The target is ACR from Methanosarcinaceae.

Target sequence: MILKANGECIASDVEFAESYFQQIKGLMFRKQLPMESALIFVMDKAKTISIHMLFVNFPIDVLFLDENKNILKISTLRPWTGFAWSRDTRYIIEMNAGMASKSSLKAGEKLSFRSGTD

Starting nanobody, numbered sequentially rather than by an antibody scheme: EVQLVESGGGVVQPGGSLRLSCAASGFAISLNIMYWYRQAAGIERELIASIAILGSTSYADSVKGRFTISRDNSENTMYLQMNSLRAEDTGLYYCVKHENTLLRVIDLDENAHWGQGTLVTVSS

A model of the two together, with the target as the first chain:
């Protein structure tokens, strides 16, 4: 699950894009993302990263996070045409469009989540 | 085989305009996400504008509202219209193509083809 610093849960069903194929595919060809679900991309180090929406059929909120899981940037991306990039990015979180606003997320906030199975 | 040739740089007064061109060969710009970077002396290269495969554009805050990226797919050429130029816009301007543009998430720090750059000088 993904938590705000105050303990509020913003996504309960978290999927990680760990393999090369998962990083290519992501949310491509899906009909929708379940309401409380998120997909997380984990980089091997902080990088300048871009994300596109080709073959993604629904709008999403994208969070770019630094190495300490602080939100650097929040973008709402339109189906197919959405595109965004951010510097110093270690994690990218994809959620349904509107979820960042619903949870009152802002750049500079720190998030908590486990990476993997432990 | 992949070549990117920038042109249109020059000297211009503050508040002036320039239009940069990037002629591409060896690949189709219509099938790639294309980027403009700039580099001032002593500073890291800065990504300032991009145009996605389906034509959506994105800009750095430092140039938003003043610069416009565009392309002509039939001429395989990308452009950067720069208006309301400031001294801080002085630098070398590069057009850039990254490898692996089919990935949802693209590492922009690696695997790039760069042009030679065109110099823009904004001075009184």

All structures and binding effects here are computed rather than measured, so read each as a prediction.

## Mutant 1

What happens with alanine in place of the binder's Ser56 in CDR2, plus tyrosine in place of Arg104 and phenylalanine in place of Leu108 in CDR3?

Prediction: The mutant underperforms in silico, so the starting nanobody remains the parent sequence. In the parent, Ser56 hydrogen-bonds to the backbone of target Thr81, Arg104 forms a salt bridge with target Glu94, and Leu108 rests against target Thr48 and Ser50. The mutant cannot be placed reliably, leaving the cause unresolved.

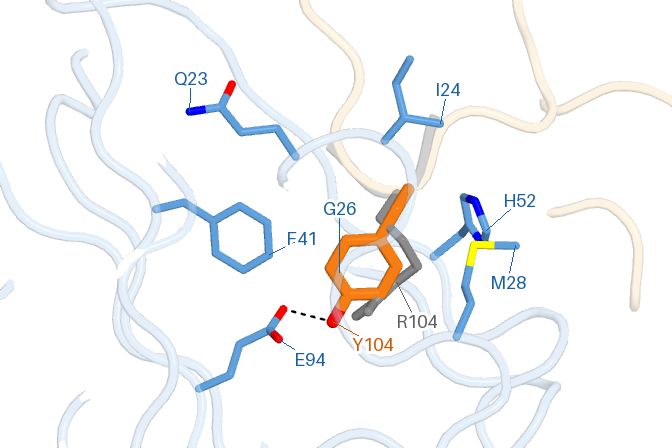
Tyrosine (orange) in place of Arg104 (gray), with target residues in blue, including Met28, His52 and Glu94. Only one of the repeated predictions is pictured each time, with dashes for its possible hydrogen bonds; a bond that most other predictions lack is treated as absent in the text.

## Mutant 2

How does the binder fare with lysine in place of Tyr35 in CDR1, plus phenylalanine in place of Leu102 and arginine in place of Asp107 in CDR3?

Prediction: It is a poorer predicted binder and is set aside. Tyr35 originally lies against target Phe83, Leu102 only grazes the target, and Asp107 pairs with target Lys47. Arginine might repel that lysine, but there is no dependable model to check.

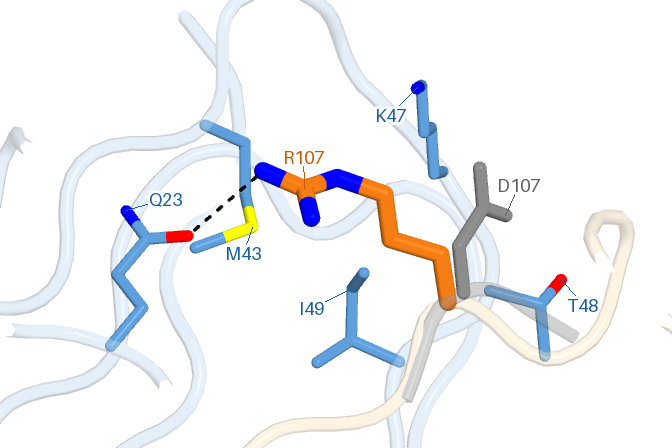
Arginine in place of Asp107, with target Lys47, Thr48 and Ile49.

## Mutant 3

What about leucine in place of Ile33 in CDR1 and glutamine in place of Arg104?

Prediction: Predicted affinity is about the same, and the parent sequence stays. Leucine preserves the contact with target Phe83. Glutamine trades the salt bridge to target Glu94 for a hydrogen bond and also bonds to the backbone of target Leu27 and His52. Hydrogen bonding may therefore be able to stand in for charge here.

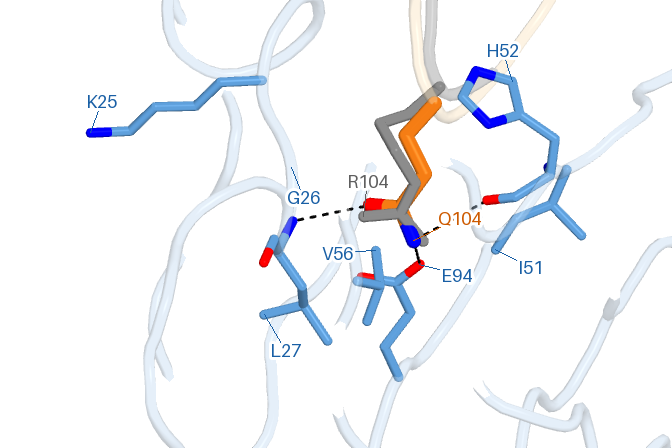
Glutamine in place of Arg104, with target Leu27, His52 and Glu94.

## Mutant 4

What does isoleucine in place of Val105 in CDR3 do?

Prediction: The mutant matches the parent sequence in silico and is not adopted. Both side chains nestle among target Phe41, Met43, Ile49, Ile51 and Ile92. This hydrophobic patch seems to accommodate the extra carbon without rewarding it.

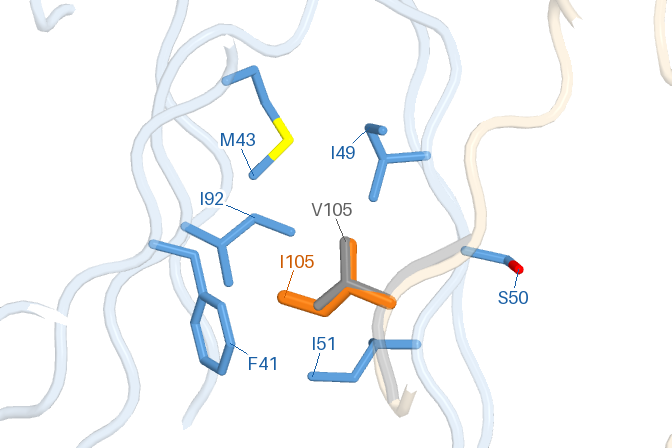
Isoleucine in place of Val105, with target Phe41, Met43, Ile49, Ile51 and Ile92.

## Mutant 5

What if CDR3 has lysine in place of Arg104 and leucine in place of Asp109?

Prediction: A much weaker binder is expected, and both substitutions are dropped. Leucine cannot make side-chain hydrogen bonds to target Thr48, the partner of Asp109. Lysine keeps the charge but lacks arginine's broad hydrogen-bonding group, which may matter between target Glu94 and His52. With no trustworthy structure, either could be responsible.

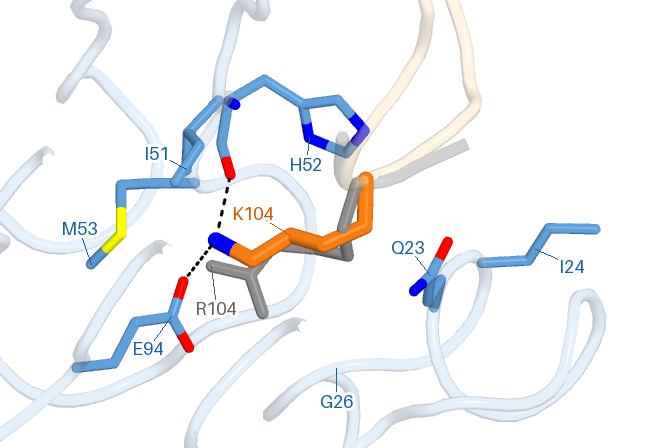
Lysine in place of Arg104, with target Ile51, His52 and Glu94.

## Mutant 6

How does the binder respond to asparagine in place of Tyr35?

Prediction: Computed affinity is essentially unchanged, and tyrosine stays. The shorter asparagine loses touch with target Phe83, while binder Leu108 gains a contact with target Trp85. The aromatic ring appears dispensable in this setting.

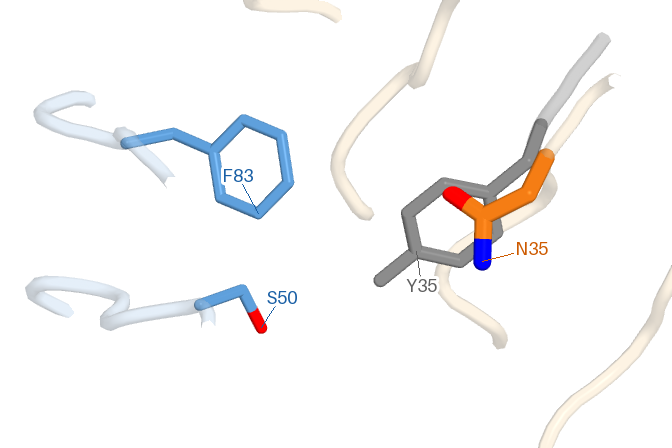
Asparagine in place of Tyr35, with target Ser50 and Phe83.

## Mutant 7

What follows from glycine in place of Leu103 in CDR3?

Prediction: The mutant is a comparable predicted binder, so the parent sequence stands. Leucine's packing against target Tyr20 and Ile24 disappears, but the backbone hydrogen bond to target His52 survives, and binder Asp109 now touches target Lys47. The main chain seems to be what counts at this position.

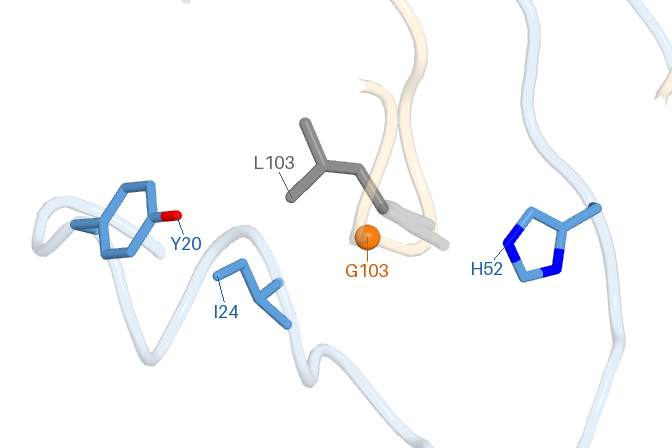
Glycine in place of Leu103, with target Tyr20, Ile24 and His52.

## Mutant 8

What comes of combining threonine in place of Ser56, glycine in place of Leu103 and isoleucine in place of Val105?

Prediction: Predicted affinity is higher, and this becomes the parent sequence. Threonine keeps the hydrogen bond to the backbone of target Thr81 and adds packing against target Phe83. Gly103 still bonds to target His52, and Ile105 occupies the hydrophobic patch, though without touching target Ile92. Since the CDR3 substitutions are each neutral alone, threonine's methyl group is a plausible source of the gain, but a joint effect is also possible.

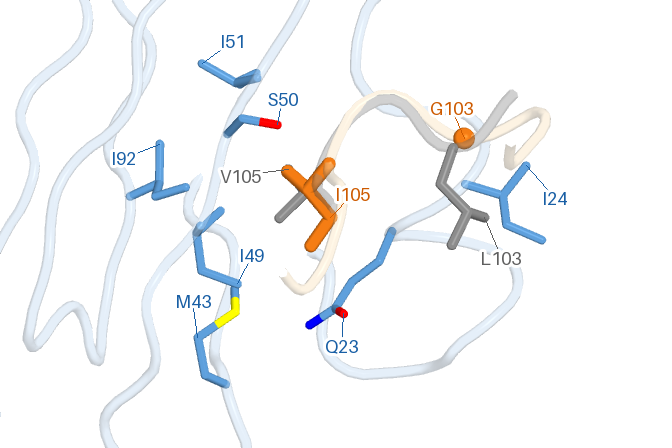
Isoleucine in place of Val105 and glycine in place of Leu103, with target Ile24, Met43, Ile49 and Ile51.

## Mutant 9

How does CDR3 take tyrosine in place of Arg104, leucine in place of Ile106 and tyrosine in place of Asp109?

Prediction: The set is predicted to destabilize the complex greatly and is discarded. In the parent sequence, Arg104 pairs with target Glu94, Ile106 bonds backbone to backbone with target Ser50, and Asp109 bonds to target Thr48. Bulky rings might disrupt this polar network, although the mutant's placement is too uncertain to say.

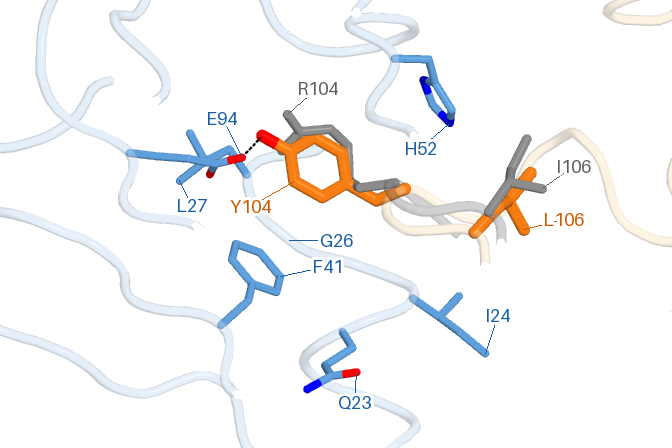
Tyrosine in place of Arg104 and leucine in place of Ile106, with target Ile24, His52 and Glu94.

## Mutant 10

What does phenylalanine in place of Leu102 do by itself?

Prediction: Binding is expected to be similar, and leucine is retained. Leucine brushes target Ile24 and Met28, and phenylalanine only skims target Met28 and His52. Neither seems engaged enough to matter.

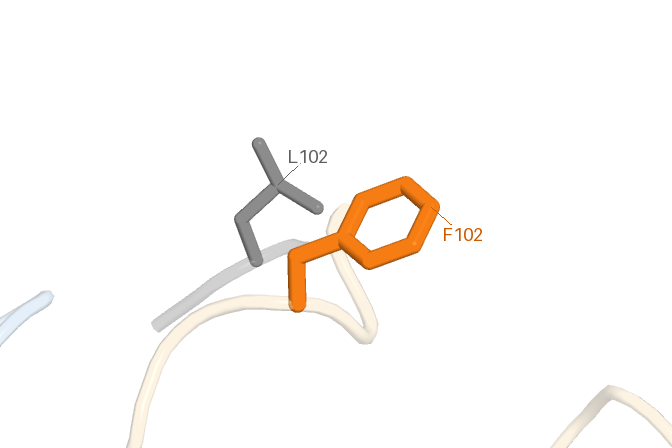
Phenylalanine in place of Leu102, with no target residue near enough to draw.

## Mutant 11

And proline in place of Asp107?

Prediction: Proline is predicted to stabilize the complex and joins the parent sequence. It gives up the salt bridge with target Lys47 but lies against both that residue and target Ile49. Nearby, binder Arg104 gains packing with target His52, Ile105 exchanges target Ile49 for Ile92, and Asp109 loses its hydrogen bonds to target Thr48. Nonpolar contact and a stiffer loop may outweigh the lost polar interactions.

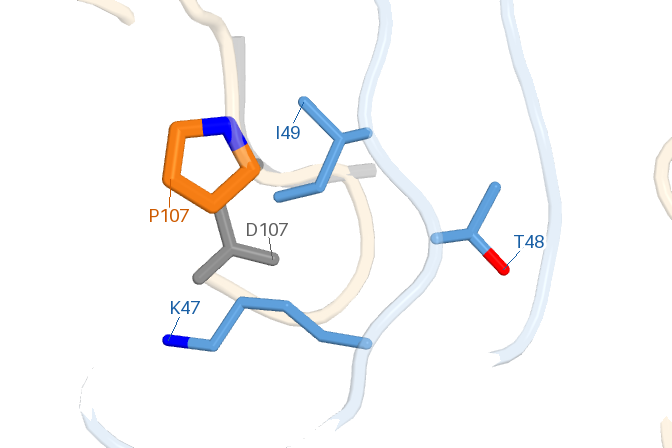
Proline in place of Asp107, with target Lys47, Thr48 and Ile49.

## Mutant 12

What is the effect of alanine in place of Ser58 in CDR2 and tyrosine in place of His98 in CDR3?

Prediction: The mutant outperforms the parent sequence in silico, and both substitutions carry forward. Alanine stays against target Phe83 and replaces serine's hydrogen bond to target Trp85 with packing, which plausibly suits these aromatic rings. Position 98 has no lasting target contact before or after. Elsewhere, binder Ile33 reaches target His52, and the backbone of binder Leu47 bonds to target Arg87. Tyrosine could act indirectly, so the credit cannot be assigned.

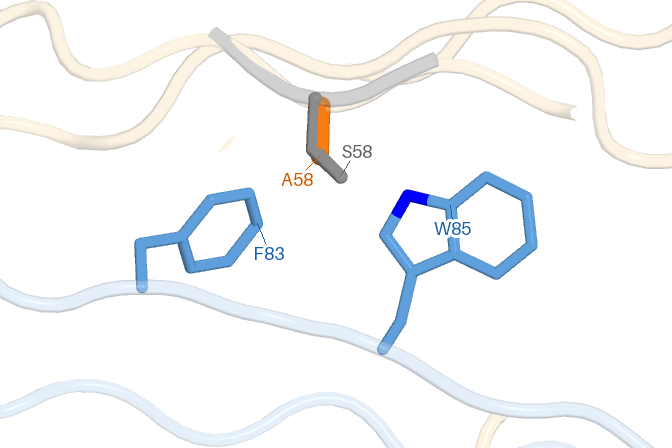
Alanine in place of Ser58, with target Phe83 and Trp85.

## Mutant 13

How does valine in place of Thr56 compare?

Prediction: Predicted affinity is lower, so threonine stays. Valine has nearly the same shape and touches target Thr81 and Phe83, but it has no hydroxyl to bond to the Thr81 backbone. That bond probably matters, although binder Ala60 also loses contact with target Trp85.

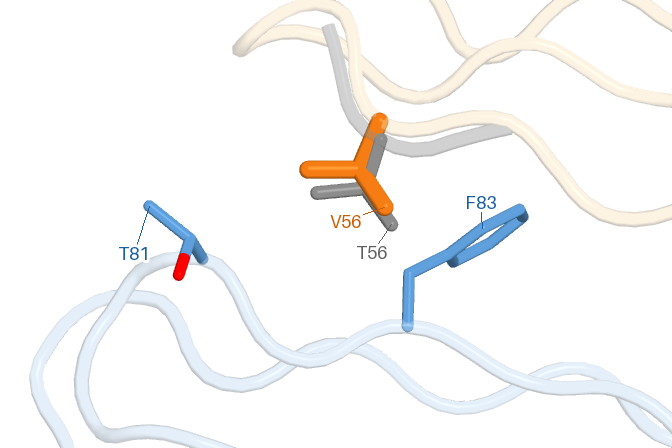
Valine in place of Thr56, with target Thr81 and Phe83.

## Mutant 14

What happens across the CDRs with valine in place of Ile33, leucine in place of Ile53 and valine in place of Leu102?

Prediction: This is a poorer predicted binder and is not kept. Val33 holds on to target Phe83 but no longer reaches target His52. Leu53 only grazes target Leu54, where isoleucine sits snugly, and position 102 stays peripheral. Binder Ala60 also parts from target Trp85. Small packing losses may be adding up.

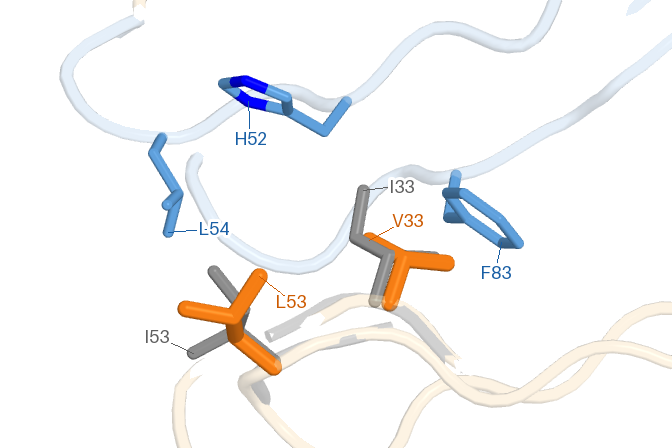
Valine in place of Ile33 and leucine in place of Ile53, with target His52, Leu54 and Phe83.

## Mutant 15

What about proline in place of Ala28 in CDR1?

Prediction: Modeled affinity holds level, and the parent sequence is unchanged. Neither residue makes a persistent contact with the target, which probably explains the indifference.

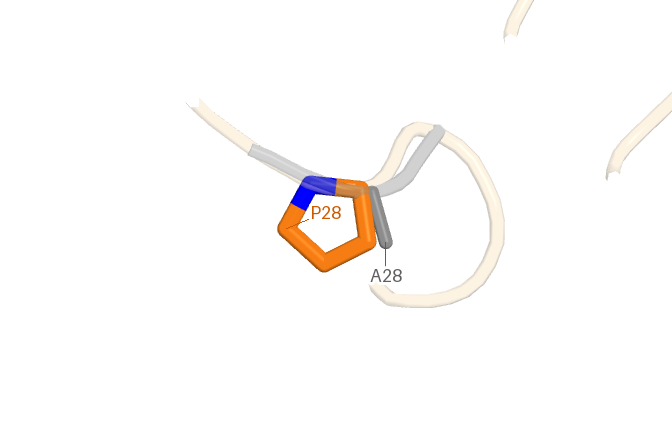
Proline in place of Ala28, with no target residue close enough to show.

## Mutant 16

How does the binder do with threonine in place of Ser50 and leucine in place of Ala52 in CDR2, plus glutamate in place of Gly103?

Prediction: It is expected to be a far weaker binder, and the parent sequence is retained. Thr50 and Leu52 still meet target Phe83, but position 50 loses its hydrogen bond to target Trp85. Binder Ile33 leaves Phe83, Tyr35 loses a hydrogen bond to target Ser50, and Glu46 loses a salt bridge with target Arg87. Glu103 keeps the backbone bond to target His52 and touches target Ile24, yet this and other new CDR3 contacts do not compensate. Crowding around Phe83 is a possible cause, though no substitution is tested alone.

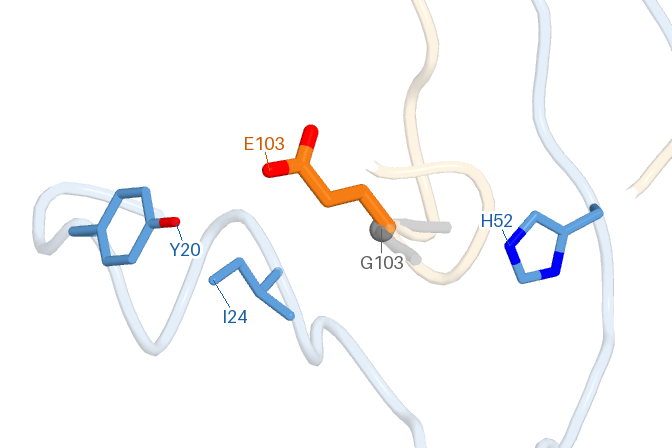
Glutamate in place of Gly103, with target Tyr20, Ile24 and His52.

## What the predictions favor

The best design overall is mutant 12: EVQLVESGGGVVQPGGSLRLSCAASGFAISLNIMYWYRQAAGIERELIASIAILGTTAYADSVKGRFTISRDNSENTMYLQMNSLRAEDTGLYYCVKYENTLGRIIPLDENAHWGQGTLVTVSS

It carries Thr56, Ala58, Tyr98, Gly103, Ile105 and Pro107. Its predicted affinity is far higher than the starting nanobody's, and its interface is modeled with moderate confidence.

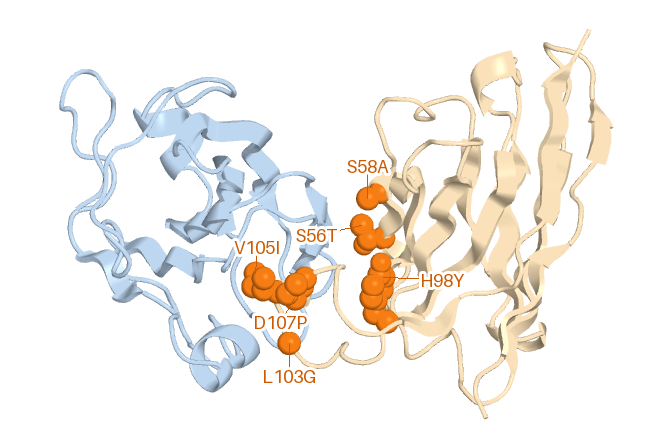
The final complex, with the target pale blue, the binder pale orange and side chains that differ from the start as orange spheres.

Around target Phe83 and Trp85, the predictions favor compact binder residues: Ser50, Ala52, Ala58 and Thr56, whose hydroxyl reaches the backbone of target Thr81. Binder Ile33, Ile53 and Leu54 supply the neighboring hydrophobic packing.

In CDR3, they favor backbone hydrogen bonds from positions 103, 104, 106 and 108 to target His52, Ser50 and Thr48. Position 104 suits a long hydrogen-bond donor facing target Glu94, either arginine or apparently glutamine. Position 105 suits a branched hydrophobic side chain, and proline is preferred to aspartate at 107.

The clearest thing to avoid is losing the hydroxyl at 56. Predicted affinity also falls with larger residues at 50 and 52, tyrosine or lysine at 104, arginine at 107, bulky replacements for Asp109 and looser packing at 33 and 53, though those warnings all come from combined substitutions.